# Reading a Minibinder Interface on a Nocardia Anti-Sigma Factor Antagonist

Our target is an anti-sigma factor antagonist from Nocardia, or possibly one domain of it. Its site combines an N-terminal strand, loops bearing aromatic residues, and a helical surface where nonpolar side chains lie among charged ones.

Target sequence: MSRAVSIPHRAGPPRRAIAAQPPGPRDRLRVSLTAPSDTITLCALAGEVDFYTAELLRSRLFGALGNRASTVVVDLSRVTFFGVAGLRVLLEARARVEADGHRIRLVTGARCVDRLLAAARDVAVFDIADNLADAVLAA

The starting minibinder, 78 residues long: NDSDFEEVTVNTGGEDRVRFEVRIKDKDGREVVVVVEIDLDDDGDWQVEALAAGMPPVKTRVRENEDGNVVVKLLILN

Structure prediction before any mutation:
């Protein structure tokens, strides 16, 4: 069956330029892993989470899931693009964390993240904290 | 086979990253919401990611047609 989707033309520059020698995933996404308490693992992200960087995120985040903290907080507040590839990684992480009887929480607030989560509300629902302090304190 | 795929033709409006939601039917005729994202990679090839409600696997195909639109084919595997 066929159908069509038409995306309205946006006035203004493209969201990103395509370069002849593009930067690698480490240049597009920063992943910071810390343990603010014995019960919290914090994964803070800055930059772009897309099909280029999703495997970097997966590797760093899943590497941290074995540290016995009862709550994993993923801080997305400094993310500048957040795509479906990133959402898939977070869903997989949630499944693994919850299989251990633990929790995953997202810190949102970046507009790109809020837009994706709203668009995907019928596909994925997460435990959301409005800011990092709330995510860490309520754990 | 190809007749089982749901096909979506996307007018990107000149964007190199487009995200949209579609409702397609699975093999049982049930309507499933799928979030789709297409991205133009650095080599000029379109890439697609699809995520269906309930997380069944989704088989995807993507190509650009003669009109410059992007044709996405989706098949929910259950």
């Amino acid at each position: 069956m066929s159908r069509a989707v038409s995306i309205p033309h946006r006035a203004g520059p493209p969201r990103r330029a395509i370069a002849a020698q593009p930067p690698g995933p480490r240049d597009r996404l920063r992943v910071s892993l810390t343990a603010p308490s014995d019960t919290i693992t914090l994964c803070a992200l800055a930059g772009e989470v897309d099909f280029y960087t999703a495997e970097l995120l997966r590797s760093r985040l899943f590497g941290a899931l074995g540290n016995r903290a009862s709550t994993v907080v993923v801080d997305l507040s400094r993310v500048t693009f957040f795509g479906v590839a990133g959402l898939r990684v977070l869903l997989e992480a949630r499944a693994r964390v919850e299989a251990d009887g633990h929790r995953i929480r997202l810190v949102t607030g970046a507009r790109c993240v809020d837009r994706l989560l709203a668009a995907a509300r019928d596909v994925a629902v997460f435990d959301i904290a409005d800011n990092l302090a709330d995510a860490v304190l309520a754990a | 086979n190809d007749s089982d795929f749901e096909e979506v033709t996307v007018n990107t409006g000149g964007e190199d990253r487009v995200r949209f939601e579609v409702r397609i039917k699975d093999k049982d005729g049930r309507e499933v919401v799928v979030v789709v994202e297409i991205d133009l990679d650095d080599d000029g090839d379109w890439q697609v990611e699809a995520l269906a409600a309930g997380m069944p696997p989704v088989k995807t195909r993507v190509r650009e047609n003669e009109d410059g639109n992007v044709v996405v084919k989706l098949l929910i595997l259950n």

Every structure here is modeled, so take each effect on binding as a prediction rather than a measurement. Each variant is made from, and compared with, the best design so far, which we call the template.

## 1. D39P

Binder D39, in strand 3, rests against target F51. Could you check whether D39P gives the target a stronger predicted partner than the template?

No, a far weaker one is predicted, and we keep the starting design. The variant has no reliable bound arrangement to inspect. Proline lacks a backbone NH and restricts the chain, so it may disrupt the strand here.

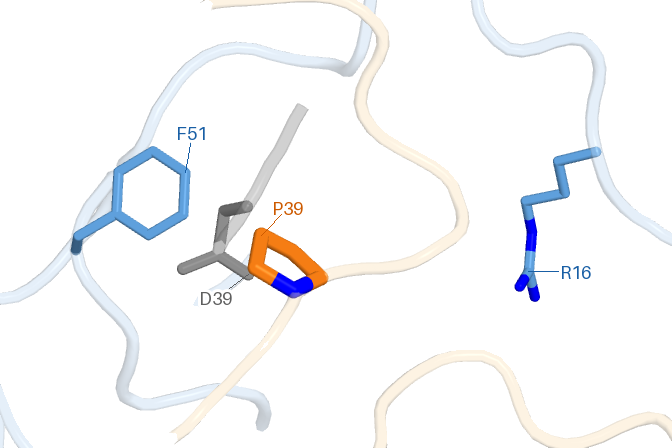
D39P near target R16 and F51, with the old side chain gray, the new one orange and target residues blue. These views use one predicted model apiece and draw its polar contacts as dashes; the text follows the consensus of the predictions, so the two can differ.

## 2. D39F

Take the same aspartate beside target F51. After D39F, is this a worse binder than the template?

No, it is predicted to bind better, and D39F enters the template. F39 still meets F51, and binder V33 reaches target V123, though some contacts go, including the salt bridge from binder R17 to target D50. An aromatic ring probably suits F51 better than a carboxylate, which prefers water.

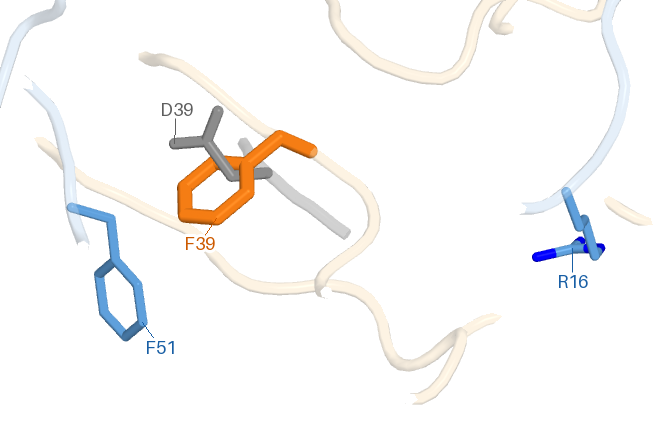
D39F with target R16 and F51.

## 3. E49D

In strand 4, binder E49 touches target V84 and A85 and forms a salt bridge with R88. Would the E49D variant be expected to bind less well than the template?

Yes, weaker binding is predicted, so E49 stays. Aspartate keeps V84 and the salt bridge but loses A85, while binder R23 pairs with target D122. The shorter side chain seems to cover this helix less fully.

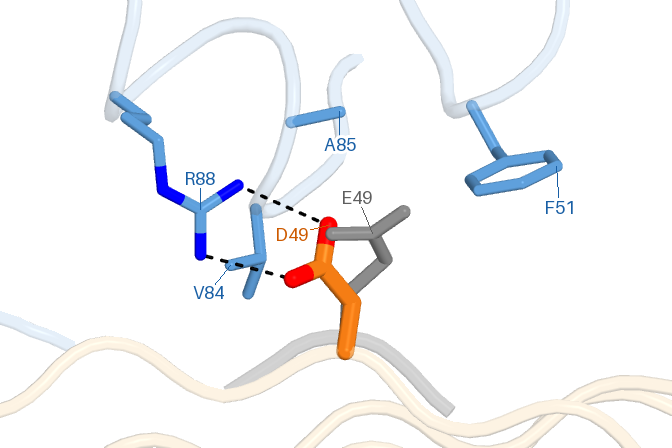
E49D with target F51, V84, A85 and R88.

## 4. E15L

Binder E15 sits in a loop against target R10. Can the E15L variant out-bind the template?

No, the prediction is a tie, and the template stands. Leucine also lies against R10. Binder D16 gains a hydrogen bond to the backbone of target R15, among other new contacts, while binder N11 loses its backbone pairing with target I7. These shifts may cancel.

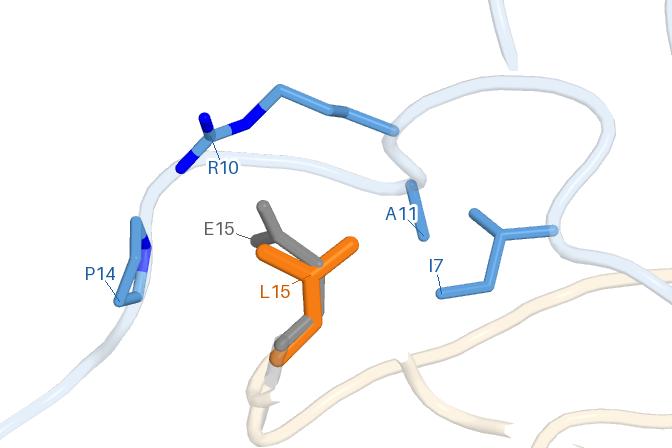
E15L with target I7, R10, A11 and P14.

## 5. E49Y

Return to binder E49, with its hold on target V84, A85 and R88. Does E49Y hurt binding?

Yes, predicted binding suffers greatly, and we set the variant aside. No dependable placement on the target emerges. Tyrosine cannot supply the salt bridge to R88, and its ring may be too bulky here.

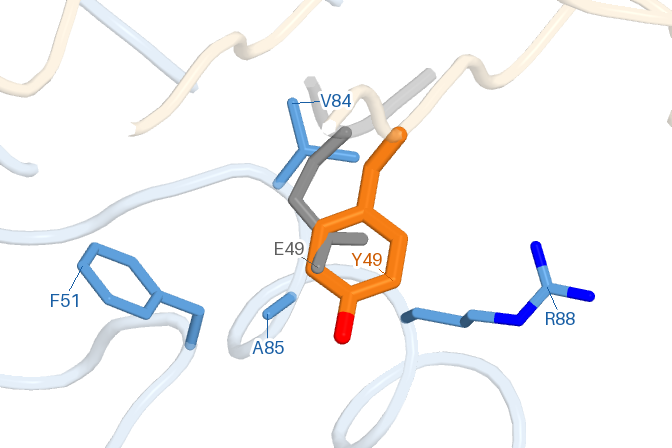
E49Y with target F51, V84, A85 and R88.

## 6. A53M

Binder A53, in a loop, only grazes target D122 and V123. If you have a moment, does A53M give the target a stronger partner than the template?

No, a much weaker one is predicted, so alanine stays. Methionine settles against D122. A long nonpolar group may hinder that carboxylate's access to water, although this contact hardly explains so large a loss.

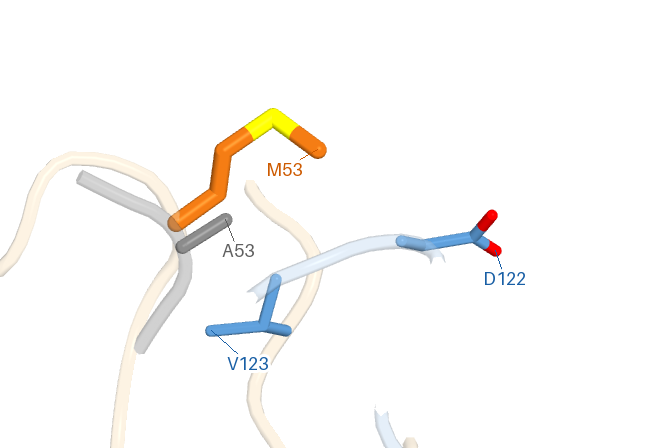
A53M with target D122 and V123.

## 7. E64D

Binder E64, in strand 5, has no lasting contact with the target. Is the binder worse than the template after E64D?

No, it is expected to bind about the same, and the template is unchanged. Aspartate makes no lasting contact either. Elsewhere, binder Q47 meets target F51 and binder N11 loses its pairing with target I7. Keeping the same charge away from the interface plausibly matters little.

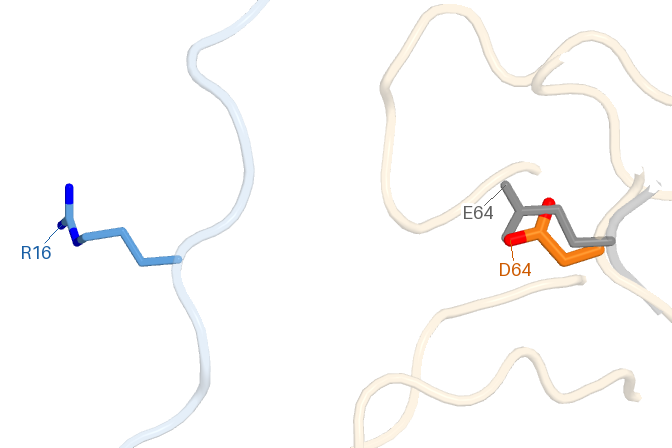
E64D with target R16.

## 8. V8Q+V10F+A53N

In binder strand 1, V8 lies against target R3 and V5, and V10 brushes V5. Binder A53 grazes target D122 and V123. Would you expect V8Q+V10F+A53N to bind less well than the template?

Yes, weaker binding is predicted, and none of these is kept. N53 touches V123, but Q8 and F10 find no stable partners. The binder shifts, and target R3 loses its salt bridge to binder E6 and its backbone bonds to binder E7 and T9. Disturbed strand pairing is a likely cause, though we cannot blame any single mutation.

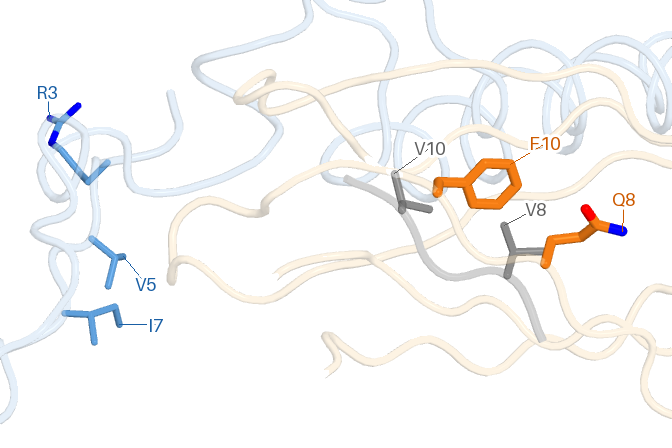
V8Q+V10F with target R3, V5 and I7.

## 9. E21P+D42P+E49D

Binder E21, in strand 2, sits near the like charge of target D122. Binder loop residue D42 touches target P22, hydrogen-bonds through its backbone to Y52 and forms a salt bridge with R28. Binder E49 engages target V84, A85 and R88. Can E21P+D42P+E49D out-bind the template?

Yes, in the prediction it can, and all three join the template. P21 meets target A119, P42 retains only P22, and D49 loses A85. Binder R19 reaches target F81, and binder R17 gains a salt bridge with target E48 while nearing the like-charged R28.

Relief of repulsion from D122 is a plausible benefit. Since E49D alone is unfavorable, the gain probably involves one or both prolines, but no variant separates them.

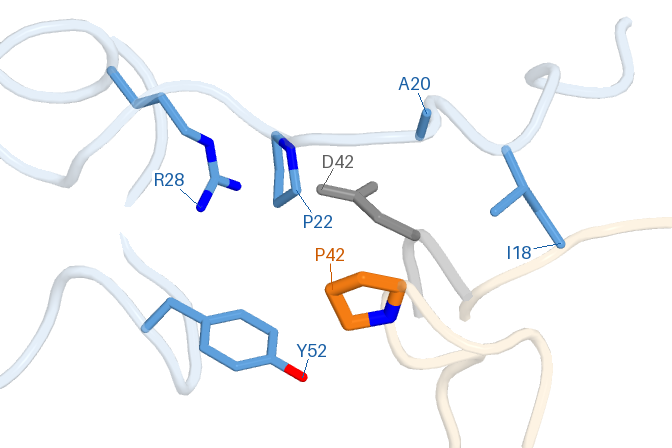
D42P with target I18, A20, P22, R28 and Y52.

## 10. P21I

Binder P21 now rests on target A119. Does P21I hurt binding?

Yes, it lowers predicted binding, and proline stays. Isoleucine reaches target L116, A119 and A120, yet binder V35 trades target A120 and V123 for L116, and binder M55 leaves target L91. The larger residue may win its contacts at the expense of packing elsewhere.

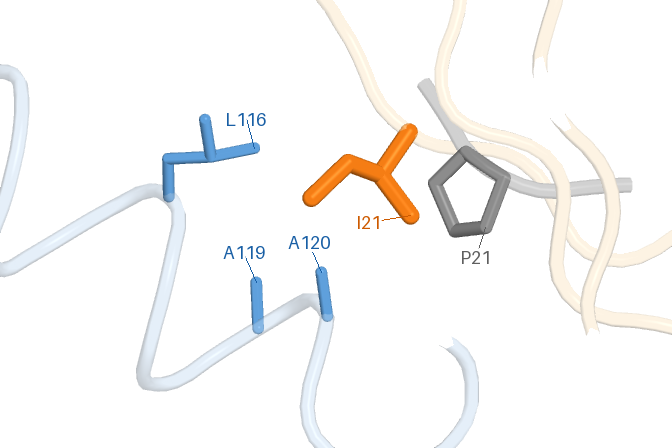
P21I with target L116, A119 and A120.

## 11. E6N

Binder E6, in strand 1, forms a salt bridge with target R3. Could you work out whether E6N offers the target a stronger partner than the template?

No, an equivalent one is predicted, so we retain E6. Asparagine loses the bridge and merely brushes target M1. That ion pair apparently contributes little, perhaps because water competes for both charges.

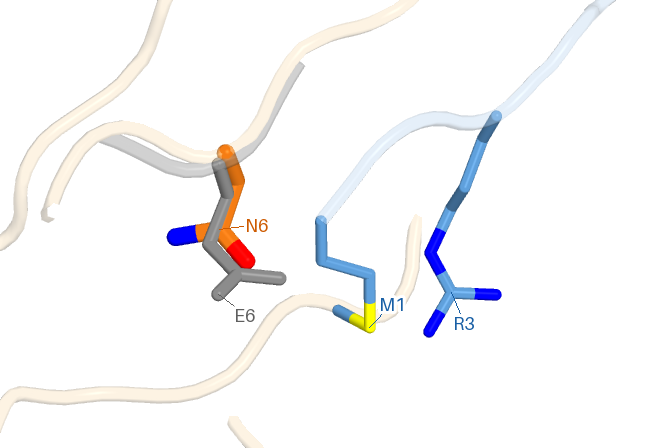
E6N with target M1 and R3.

## 12. D49Y

Binder D49 touches target V84 and pairs with the charge of R88. Does D49Y leave us with a worse binder than the template?

Yes, modeled binding is far worse, and D49 stays. Tyrosine contacts target F51, V84 and A85, but the salt bridge is gone. Tyrosine has now fared badly in place of either acid, suggesting that added surface contact cannot replace a negative charge beside R88.

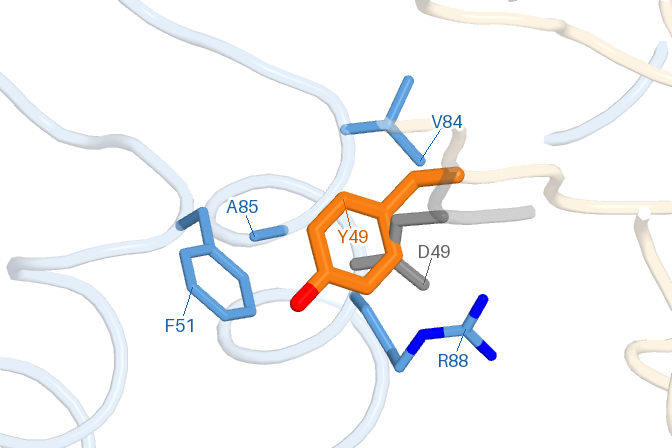
D49Y with target F51, V84, A85 and R88.

## 13. E6D

Consider again the salt bridge from binder E6 to target R3. Is the E6D variant expected to bind less well than the template?

No, comparable binding is predicted, and the template stands. Aspartate preserves the bridge. Since asparagine does about as well without it, this position seems tolerant of changes in both length and charge.

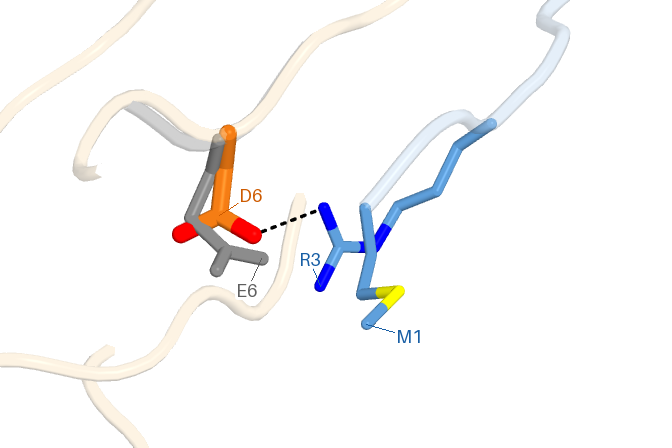
E6D with target M1 and R3.

## 14. V10A+E15W+I24T

Binder V10 lightly touches target V5, binder E15 here grazes target R15, and binder I24, in strand 2, lies against target R3. Can V10A+E15W+I24T out-bind the template?

No, it is predicted to fall far short, and we keep none of it. W15 spreads across target R10, P13 and P14, while A10 only skims target V5 and I7, and T24 scarcely reaches R3. Binder N11 loses target S6 and I7, and binder R17 loses its bridge to target E48. The new loop contacts may pull against the strand pairing, or the smaller side chains may loosen the fold. We cannot separate these effects.

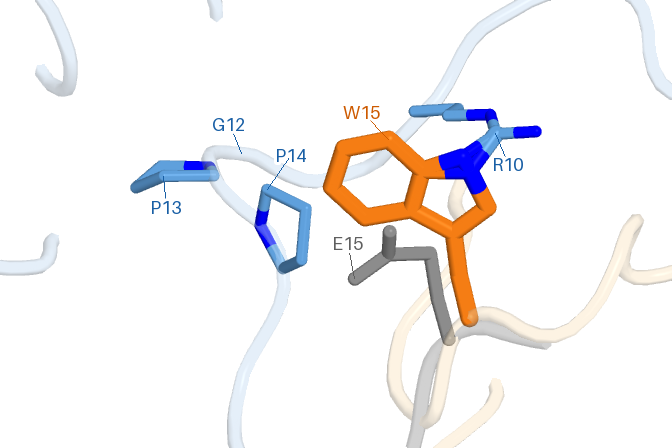
E15W with target R10, G12, P13 and P14.

## 15. V33P

Binder V33, in strand 3, contacts target D122 and V123. Does V33P hurt binding?

No, it is predicted to help, and V33P joins the template. Proline keeps only D122, and binder A53 also loses its packing against V123. The contacts do not explain the gain, though proline might steady a useful backbone shape.

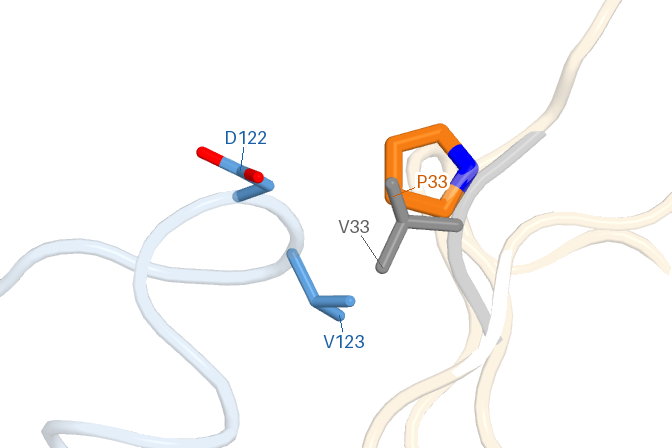
V33P with target D122 and V123.

## 16. E15A

In this template, binder E15 leans on target R10. Could you check whether E15A makes a stronger partner for the target?

No, the computed result is an equivalent partner, and E15 stays. Alanine holds no persistent contact, while binder F20 picks up target I7. With leucine and alanine both tolerated, the glutamate seems dispensable.

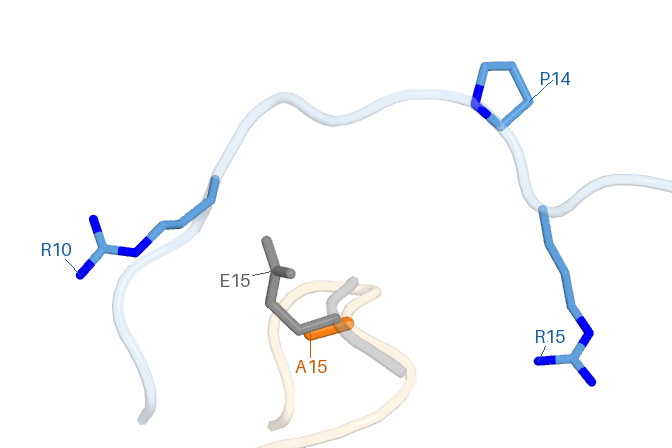
E15A with target R10, P14 and R15.

## 17. V34E

Binder V34, in strand 3, makes only glancing contact with target V123. Is the binder worse than the template after V34E?

Yes, it is predicted to bind far worse, so valine stays. No trustworthy complex emerges. Side chains alternate sides along a strand, and binder residues 33 and 35 face the target, so V34 probably points into the binder's core, where a charge would be costly.

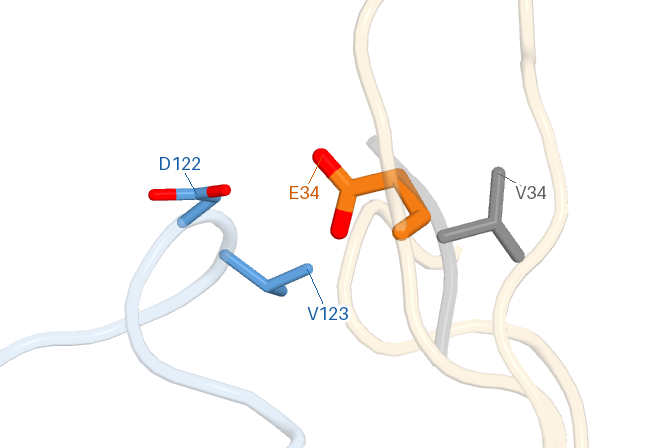
V34E, laid onto the earlier design's pose, with target D122 and V123.

## What does this target want from a binder?

The best design is variant 15, carrying E21P+V33P+D39F+D42P+E49D. It is predicted to bind far better than the start, and its interface is modeled with confidence.

Final sequence: NDSDFEEVTVNTGGEDRVRFPVRIKDKDGREVPVVVEIFLDPDGDWQVDALAAGMPPVKTRVRENEDGNVVVKLLILN

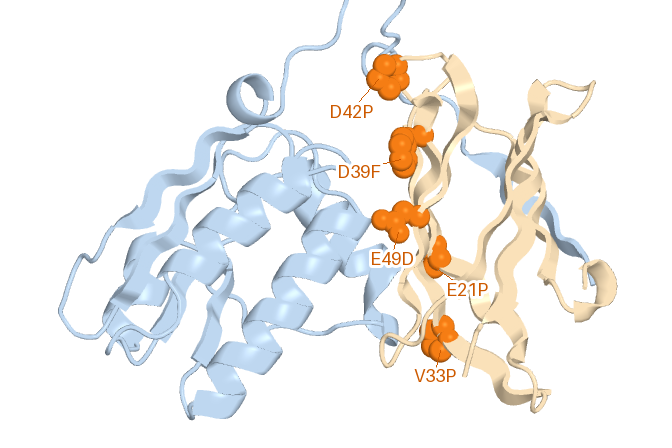
The whole final complex, with the target pale blue, the binder pale orange and side chains that differ from the start as orange spheres.

The predictions favor a binder that pairs with the target's N-terminal strand. Binder E7, T9 and N11 form backbone hydrogen bonds along target M1, R3, V5 and I7, supported by nonpolar binder V8, V18 and F20. Binder R17 pairs with target E48 and D50, while binder R19 and E37 bond to the backbone at target F82 and V84, respectively. Nonpolar binder V35, L51 and M55 cover the target's helices, although these positions are not tested by mutation.

Among the binder positions that are tested, the predictions favor an aromatic ring at 39, against target F51 and Y52, and an acid at 49, facing target R88. Glutamate beats aspartate there in the direct comparison, even though the best design carries aspartate. Proline is preferred to valine at 33 and to isoleucine at 21, while its own value at 42 is unresolved. Positions 6 and 15 tolerate the single mutations tried.

The predictions disfavor proline at binder position 39, tyrosine at 49, methionine at 53 and glutamate at 34, along with combinations that loosen the strand pairing. They also caution against adding bulk merely to touch more of the target, because a larger side chain can cost a charge pair or its neighbors' packing.